# A nanobody against GrpE, mutant by mutant

The target was the nucleotide exchange factor GrpE from Sutterellaceae, possibly a single domain of it: MPSEQQLTKAIINMAVEAWHFKEAFEQMIAKAKPEDQVRYRNQLKWSLQRTKEALATAGLHVADIPEGMPFNPSLKITAVNMDEFEPGDDIVIEQVLEPTILTADNRIAHIGSATLATAAEFNATSEPA

The starting binder was this nanobody: QVQLQESGGGLVQAGGSLRLSCTYSGQTFLVYAFGWFRQAPGKERETVATITLKVGRTQYADAVKGRFTISRDNAKDTVYLEMNSLKPEDTAVYYCASLRYISGRLQVLNWGQGTQVTVSS

This is the structural model for those sequences.
Amino acid sequence: MPSEQQLTKAIINMAVEAWHFKEAFEQMIAKAKPEDQVRYRNQLKWSLQRTKEALATAGLHVADIPEGMPFNPSLKITAVNMDEFEPGDDIVIEQVLEPTILTADNRIAHIGSATLATAAEFNATSEPA
Amino acid sequence: QVQLQESGGGLVQAGGSLRLSCTYSGQTFLVYAFGWFRQAPGKERETVATITLKVGRTQYADAVKGRFTISRDNAKDTVYLEMNSLKPEDTAVYYCASLRYISGRLQVLNWGQGTQVTVSS
């Protein structure tokens, strides 16, 4: 029988993979026919809520670190390209590569990772070329 | 899972120009960046240029800075390498690649088949 430690690691791994599937599914929704997009978003929303509830039963939750959020070193996420920036740069989370999973008391159960960009670079991608 | 197809290679005289194209298809949710790499006979494959998918930040090998430009057109799912002021030492097979972070390191996820660029003196 697996240990409690092994079961917790398995739950975390499943949560990380479900997060990746969510990202892939959002891309698929964006390419679907407009009449289907609302239904698919509702299905995704329902699935994400049930996943959140399952993690909460294990005393876990996904840290809320959205793309575009100002970066600071106290964020509970690993920045993989921090060395590309200078002190004083206005830095934001560009892309979350792997989510951070926290315990109910907000201690790190699994450290995620993200890339950084300057706020200017990030905001420029929201305008038409 | 990402399929890559290069085109635009050929024979060109030194000082000339050439534009390579790389059309990609499939799922890009794992892709952080696209890149052009090259391999000359008897040498290791080397990075030429990269462009990130989200914000479009570019990086270039020192040997090509100021002569090559990487760009992409999201509407056409295509990455370009515009090569100007070509030199005989630019002769190589050029490969398009998709890149992903794995364990904090940027690694090639998929390679294209390659296109030959030959620069004659």
């Amino acid at each position: 029988m697996p240990s409690e430690q092994q079961l917790t690691k398995a739950i975390i791994n499943m949560a990380v993979e479900a997060w990746h599937f969510k990202e892939a599914f959002e891309q698929m929704i964006a390419k679907a026919k407009p009449e289907d997009q609302v239904r698919y978003r509702n299905q995704l929303k329902w699935s994400l809520q049930r996943t959140k509830e399952a993690l909460a039963t294990a005393g876990l939750h996904v840290a809320d670190i959205p793309e575009g959020m100002p970066f600071n070193p106290s964020l509970k996420i690993t920045a993989v390209n921090m060395d590309e920036f200078e002190p004083g740069d206005d830095i934001v989370i560009e892309q979350v590569l792997e989510p951070t999973i926290l315990t109910a008391d907000n201690r790190i159960a699994h450290i995620g990772s993200a890339t950084l960009a300057t706020a200017a670079e990030f905001n420029a991608t929201s305008e038409p070329a | 899972q990402v399929q890559l197809q290069e085109s635009g290679g050929g024979l060109v005289q030194a000082g000339g120009s050439l534009r390579l194209s790389c059309t990609y298809s499939g799922q890009t949710f794992l892709v952080y960046a696209f890149g052009w790499f090259r391999q000359a006979p008897g040498k290791e494959r080397e990075t030429v240029a990269t462009i990130t998918l989200k914000v479009g930040r570019t990086q270039y090998a020192d040997a090509v800075k100021g002569r090559f430009t990487i760009s992409r057109d999201n509407a056409k799912d295509t990455v370009y390498l515009e090569m100007n002021s070509l030199k005989p030492e630019d002769t190589a097979v050029y490969y398009c690649a998709s890149l992903r972070y794995i364990s904090g390191r940027l690694q090639v996820l998929n390679w294209g088949q390659g296109t030959q660029v030959t620069v004659s003196s």

Residues are numbered sequentially along each chain, with no antibody numbering scheme.

The site combined a helix, strands and acidic loops. From the binder's CDR1, Phe29 lay on the target's helical Ala24 and Gln27, while Tyr32 reached its strand residues Glu94 and Thr115. From CDR2, Lys54 formed a salt bridge with the target's Glu67, Arg57 formed others with its Glu84 and Glu121, and Val55 sat beside its Phe122. From CDR3, Tyr101 covered the target's Val80, Leu97 and Thr115.

All structures and binding effects here were predicted from modelled interfaces, and none was measured. Every mutation was in the binder, and each mutant was built on and compared with the baseline, the best design up to that point.

## Leu30 to Pro, Val55 to Thr

We begin with Leu30, which had no stable contact, and Val55, which touched the target's Glu94, Ala117, Glu121, Phe122 and Thr125. Predicted affinity rose, and this mutant became the baseline.

Pro30 settled against the target's Glu23 and Ala24, and the backbone of the binder's Val31 gained a hydrogen bond to the target's Gln27. Thr55 stayed on the target's Phe122 and hydrogen-bonded to Glu94 and, through its backbone, Thr125. Proline stiffens a loop, and threonine adds a hydroxyl to a valine-like shape, so either could have helped.

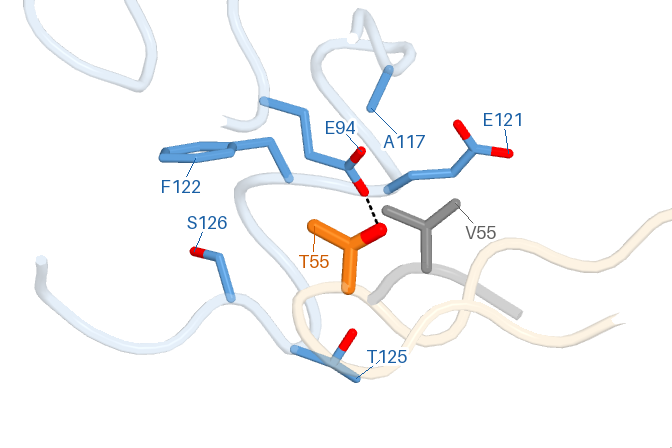
Val55 to Thr near the target's Glu94, Phe122 and Thr125, with the old side chain gray, the new one orange and target residues blue. In every panel, a dashed line is a polar contact in that particular model; only those that persist from model to model count as bonds in the text.

## Pro30 to Val, Thr52 to Tyr, Arg57 to Asn

Pro30 lay on the target's helix, Thr52 hydrogen-bonded to its Glu94, and Arg57 paired with its Glu84 and Glu121. The mutant was a far poorer predicted binder.

No reliable pose emerged. Losing a positive charge among glutamates was a plausible cause, as was crowding by tyrosine, but the mutations could not be separated.

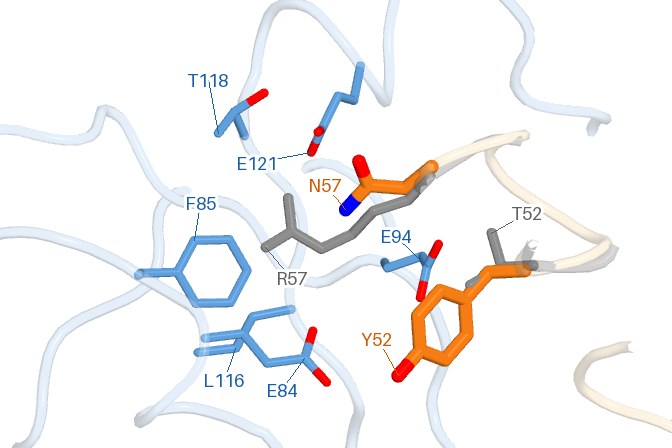
Arg57 to Asn and Thr52 to Tyr, laid onto the baseline's pose near the target's Glu84, Glu94 and Glu121.

## Thr55 to Leu

Thr55 touched the target's Phe122 and hydrogen-bonded to its Glu94 and Thr125. With leucine there, predicted affinity fell.

Leu55 still packed against the target's Glu94 and Phe122 but made neither hydrogen bond, and the binder's Pro30 left the helix. A larger hydrophobic group apparently could not make up for the hydroxyl.

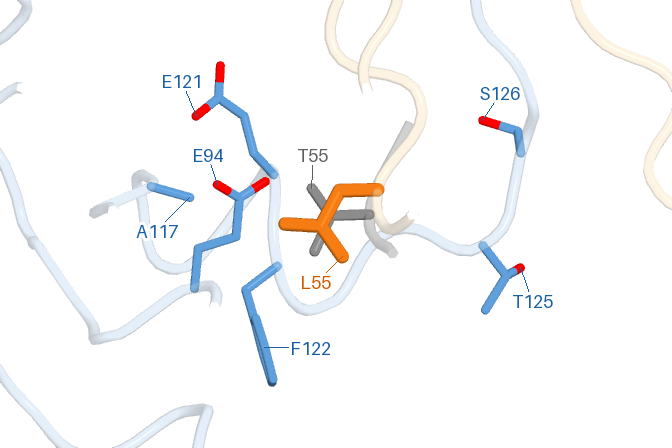
Thr55 to Leu beside the target's Glu94, Phe122 and Thr125.

## Thr52 to Ser

Thr52 donated a hydrogen bond to the target's Glu94. The predicted effect of serine was positive, and it joined the baseline.

Ser52 kept that bond, while the binder's Lys54 shifted its packing from the target's Gln95 to Glu94. Dropping a methyl group may have let the loop fit more closely around the glutamate.

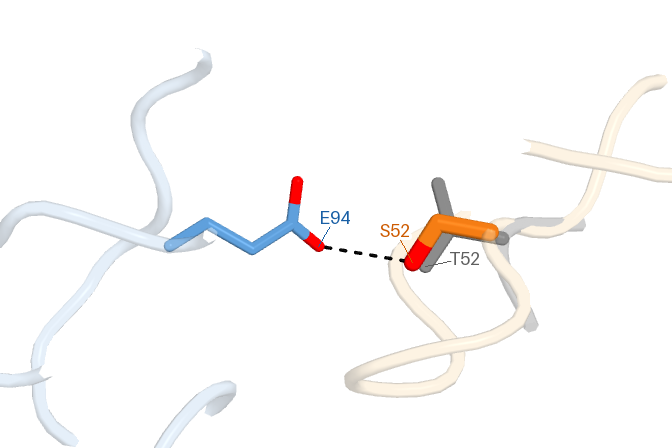
Thr52 to Ser next to the target's Glu94.

## Gln27 to His, Ser52 to Asp, Gly56 to Ile

The binder's Gln27 grazed the target's Gln27 and Lys31, Ser52 bonded to its Glu94, and Gly56 brushed its Thr125. Predicted affinity fell sharply.

The mutant could not be placed with confidence. Aspartate would have set one negative charge against another, and isoleucine may have strained a turn suited to glycine, though neither was tested alone.

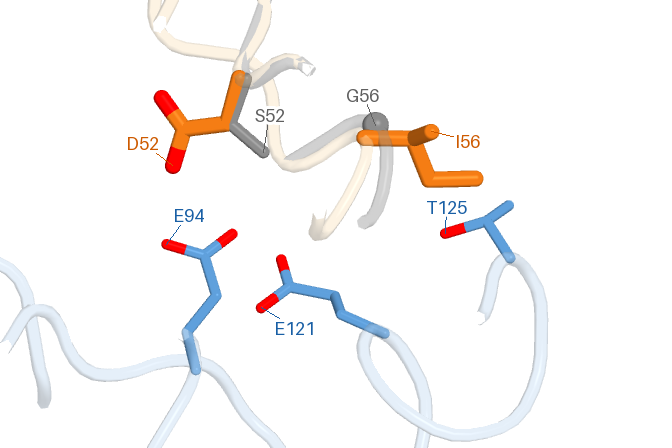
Ser52 to Asp and Gly56 to Ile, laid onto the baseline's pose near the target's Glu94, Glu121 and Thr125.

## Phe29 to Leu, Val31 to Tyr, Ser52 to His

In the baseline, Phe29 only lightly touched the target's Ala24 and Gln27, Val31 bonded to that Gln27 through its backbone, and Ser52 held the target's Glu94. The predicted effect was strongly negative.

Leu29 remained peripheral and Tyr31 found no lasting partner. His52 packed on the target's Glu94 but hydrogen-bonded to Gln95 instead. The binder's Arg57 gained a salt bridge to Glu94, which evidently did not compensate for the combined changes.

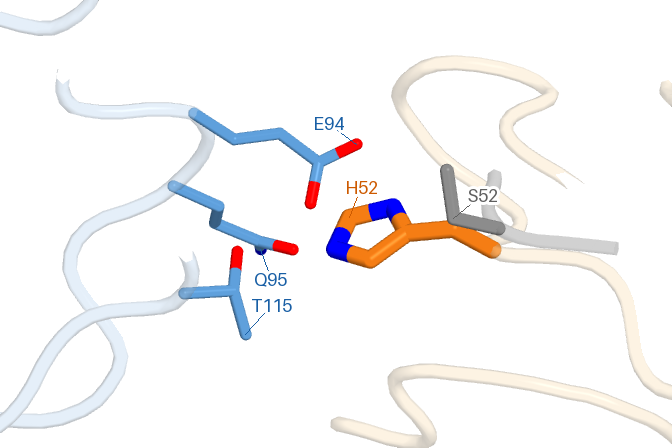
Ser52 to His among the target's Glu94, Gln95 and Thr115.

## Pro30 to Tyr, Ser52 to Tyr

Pro30 rested on the target's Glu23 and Ala24, and Ser52 bonded to its Glu94. The double mutant was a poorer predicted binder.

The pose shifted, bringing Tyr30 onto the target's His20, Phe21 and Ala24, and Tyr52 onto its Leu97 and Thr115. The binder's Tyr32 lost hold of Glu94. The rings seemed to find new packing at the cost of established hydrogen bonds.

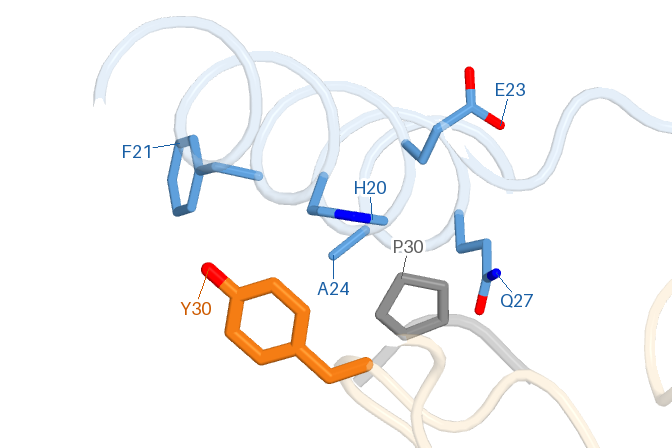
Pro30 to Tyr by the target's His20, Phe21, Glu23 and Ala24.

## Thr55 to Val, Arg100 to Phe

Thr55 bonded to the target's Glu94 and touched its Phe122, while Arg100 skimmed its His20. Predicted affinity dropped.

Val55 kept the packing without the hydrogen bond, and Phe100 made no consistent contact. The binder also moved, pulling Pro30 off the helix. This fitted a role for the hydroxyl at 55, although Phe100 may have contributed.

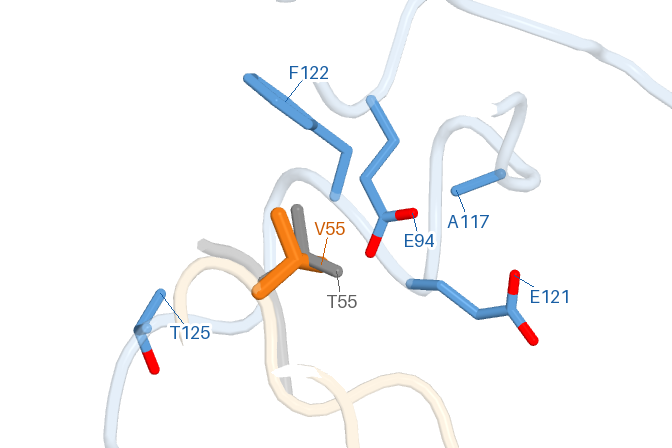
Thr55 to Val beside the target's Glu94 and Phe122.

## Phe29 to Tyr

Phe29 sat loosely by the target's Ala24 and Gln27. Predicted affinity was essentially unchanged, and the baseline kept phenylalanine.

Tyr29 packed against the target's Ala24, Gln27 and Met28, but its hydroxyl made no hydrogen bond. Either ring seemed acceptable here.

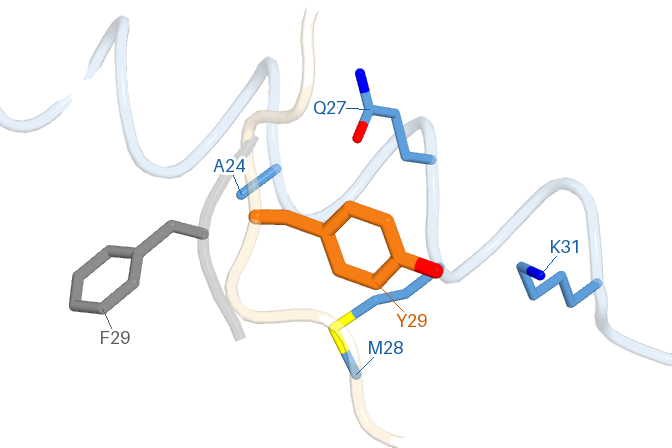
Phe29 to Tyr along the target's Ala24, Gln27 and Met28.

## Tyr32 to Thr, Gly56 to Tyr

Tyr32 hydrogen-bonded to the target's Glu94 and lay against its Thr115, while Gly56 scarcely reached its Thr125. This was a much poorer predicted binder.

Thr32 only grazed the target's Gln95 and Leu97, and Tyr56 gained no steady partner. Threonine was probably too short to deliver its hydroxyl to Glu94, but replacing the glycine could also have hurt.

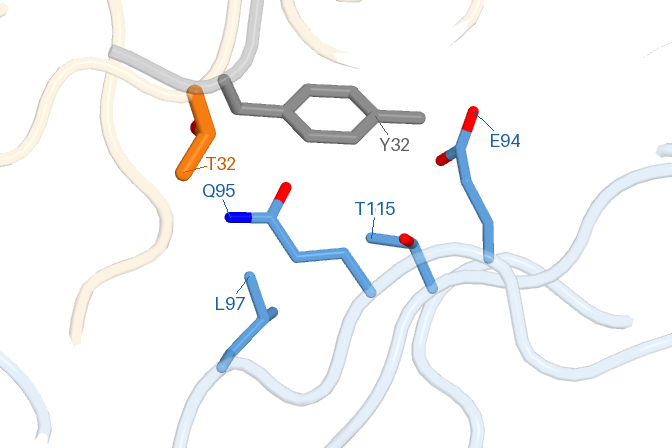
Tyr32 to Thr near the target's Glu94, Gln95, Leu97 and Thr115.

## Leu53 to Asn

Leu53 made only glancing contact with the target's Gln27. The predicted effect was negative.

Asn53 had no stable contact, and CDR1 rearranged. The binder's Thr28 and Phe29 found new contacts, but Pro30 left the helix and Val31 lost its backbone bond. Leucine may have been supporting the neighboring loop.

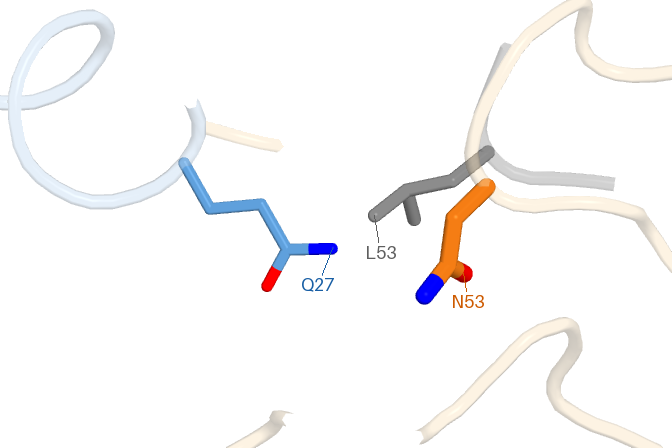
Leu53 to Asn near the target's Gln27.

## Leu53 to Val

Here the same leucine, at the fringe of the target's Gln27, became a shorter hydrophobic residue. Predicted affinity fell.

Val53 made no lasting contact, while the binder's Lys54 slipped off the target's Glu94 and its Gln59 off the target's Glu84. Hydrophobicity alone appeared insufficient, suggesting that leucine's length or shape mattered.

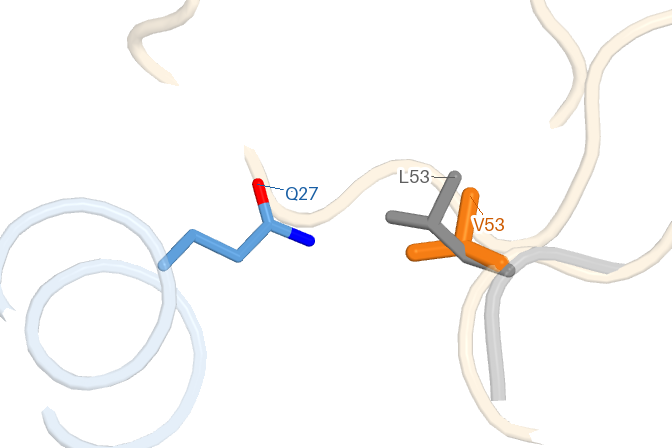
Leu53 to Val near the target's Gln27.

## Lys54 to Gly

Lys54 formed a salt bridge with the target's Glu67 and packed against its Glu94. The predicted effect was large and negative.

Gly54 kept neither interaction. This single mutation suggested that a long, positive side chain mattered on such an acidic surface, though glycine may also have loosened the loop.

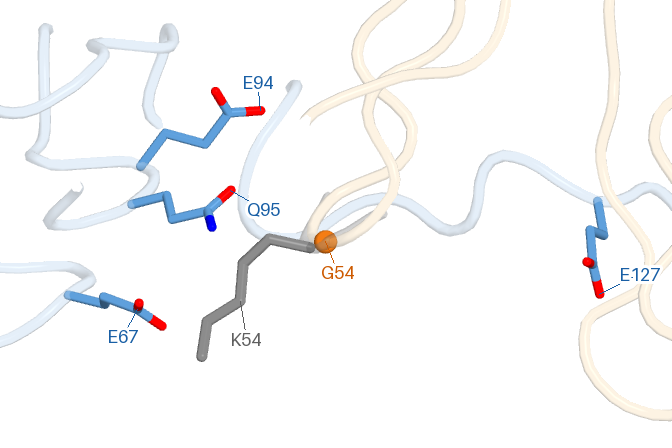
Lys54 to Gly by the target's Glu67, Glu94 and Gln95.

## Val31 to Ile, Gln59 to Asn, Gly104 to Asn

Val31 bonded through its backbone to the target's Gln27, Gln59 rested against its Glu84, and Gly104 hardly touched its Val80. The mutant was a better predicted binder, and all three mutations entered the baseline.

Ile31 preserved the backbone bond. Asn59 hydrogen-bonded to the target's Glu84, and Asn104 packed on its Val80 and bonded to its Ser113. The short amides plausibly suited these polar partners, but the credit belonged to the set.

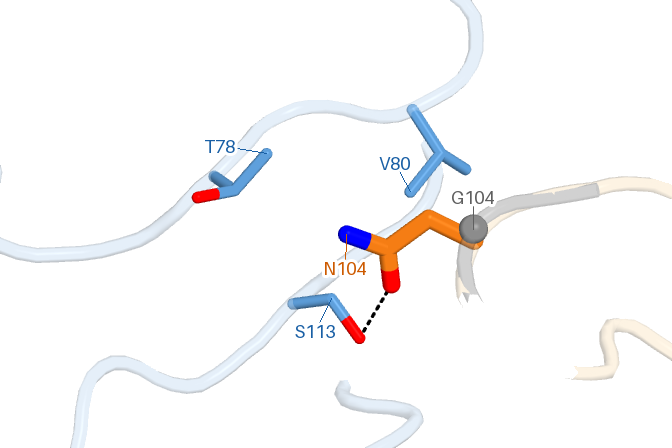
Gly104 to Asn near the target's Thr78, Val80 and Ser113.

## Tyr32 to Pro

Tyr32 spanned the target's Glu94 and Thr115, hydrogen-bonding to the glutamate. Predicted affinity fell steeply.

No trustworthy pose remained. Proline removed both ring and hydroxyl and constrained the backbone, so lost contacts and a distorted loop were both likely causes.

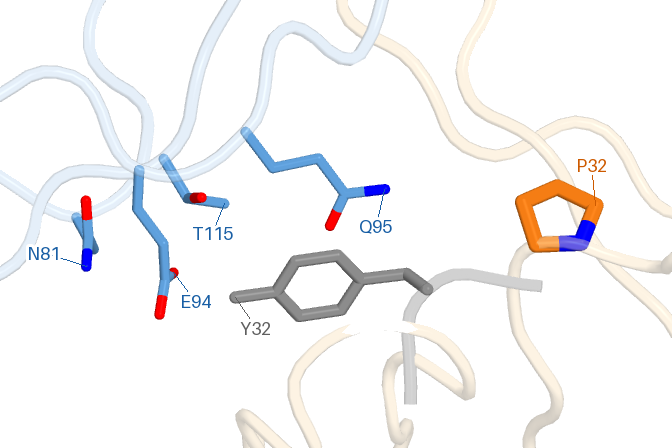
Tyr32 to Pro near the target's Glu94, Gln95 and Thr115.

## Pro30 to Gly, Thr55 to Ile, Asn104 to Gly

Pro30 touched the target's Glu23 and Ala24, Thr55 its Glu94 and Phe122, and Asn104 its Val80 and Ser113. Together the mutations lowered predicted affinity.

Gly30 lost the helix, Ile55 packed without a hydrogen bond, and Gly104 merely brushed the target's Val80. The binder's Ile31 and Asn59 also lost their hydrogen bonds, so the cost was probably shared.

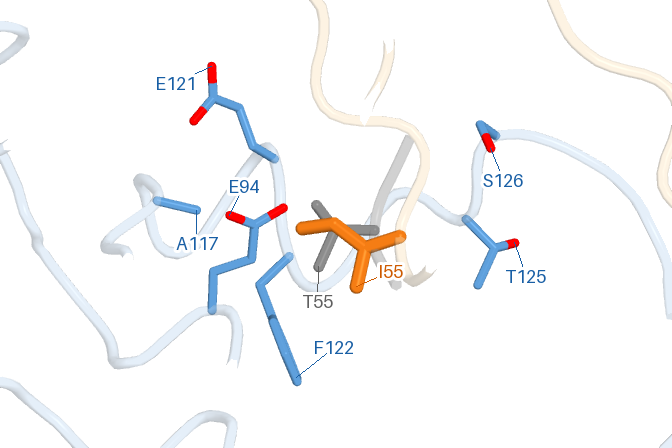
Thr55 to Ile beside the target's Glu94 and Phe122.

## Pro30 to Leu, Asn104 to Gly

These mutations restored starting residues where Pro30 met the target's helix and Asn104 bonded to its Ser113. The result was a poorer predicted binder.

Leu30 only skimmed the target's Gln27, Gly104 lost the Ser113 bond, and the binder's Ile31 lost its backbone bond. Proline may have held CDR1 in position, though its effect was not isolated.

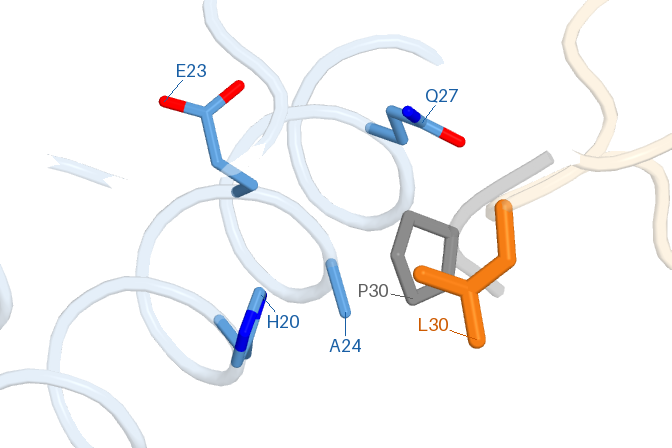
Pro30 to Leu by the target's Glu23, Ala24 and Gln27.

## Leu53 to Asn, Asn59 to Gln

Leu53 lay at the edge of the target's Gln27, and Asn59 hydrogen-bonded to its Glu84. The predicted effect was negative.

Gln59 touched the target's Glu84 without bonding, and Asn53 again had no steady contact, with the binder's Pro30 and Ile31 losing the helix. Since Asn53 had been unfavorable alone, this said little about the glutamine.

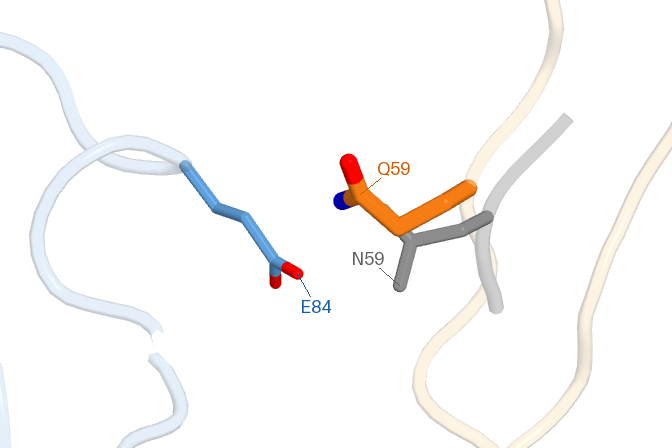
Asn59 to Gln next to the target's Glu84.

## The resulting design

The best design overall carried Leu30 to Pro, Val31 to Ile, Thr52 to Ser, Val55 to Thr, Gln59 to Asn and Gly104 to Asn: QVQLQESGGGLVQAGGSLRLSCTYSGQTFPIYAFGWFRQAPGKERETVATISLKTGRTNYADAVKGRFTISRDNAKDTVYLEMNSLKPEDTAVYYCASLRYISNRLQVLNWGQGTQVTVSS

It was a far better predicted binder than the starting nanobody, and its interface was modelled with confidence.

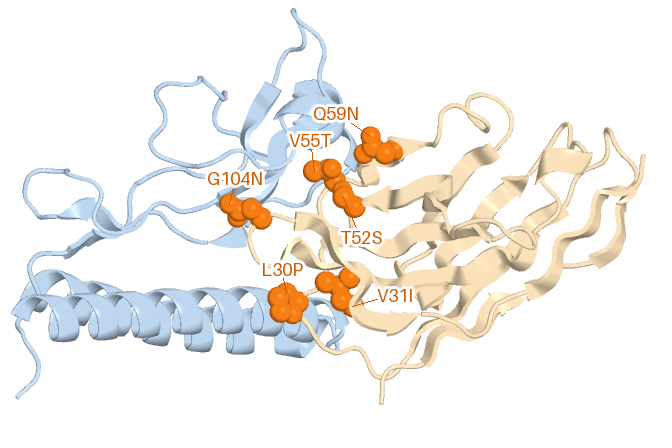
The whole final complex, with the target pale blue, the binder pale orange and side chains that differ from the start as orange spheres.

## What this target wanted from a binder

Above all, the predictions favored hydroxyl groups around the target's Glu94, supplied by the binder's long, aromatic Tyr32 and its small Ser52 and Thr55. They also favored positive charge, with Lys54 facing the target's Glu67 and Arg57 facing its Glu84 and Glu121, although the arginine was never changed alone.

Along the target's helix, the favored arrangement had an aromatic ring at binder position 29, proline at 30, a backbone hydrogen bond from 31 and leucine at 53. At the edges, Asn59 and Asn104 offered short amides to the target's Glu84 and Ser113, a gain seen together with Ile31. The binder's Tyr101 covered the target's Val80, Leu97 and Thr115, and its framework Asp77 paired with the target's Lys31, but neither was varied.

The predictions argued against removing Tyr32 or Lys54, shortening Leu53, or making position 55 purely hydrophobic. Bulky or acidic residues at 52 and replacements for Gly56 also looked unfavorable, though only in combinations. Extra packing did not pay when the hydrogen bonds to the target's Glu94 were given up.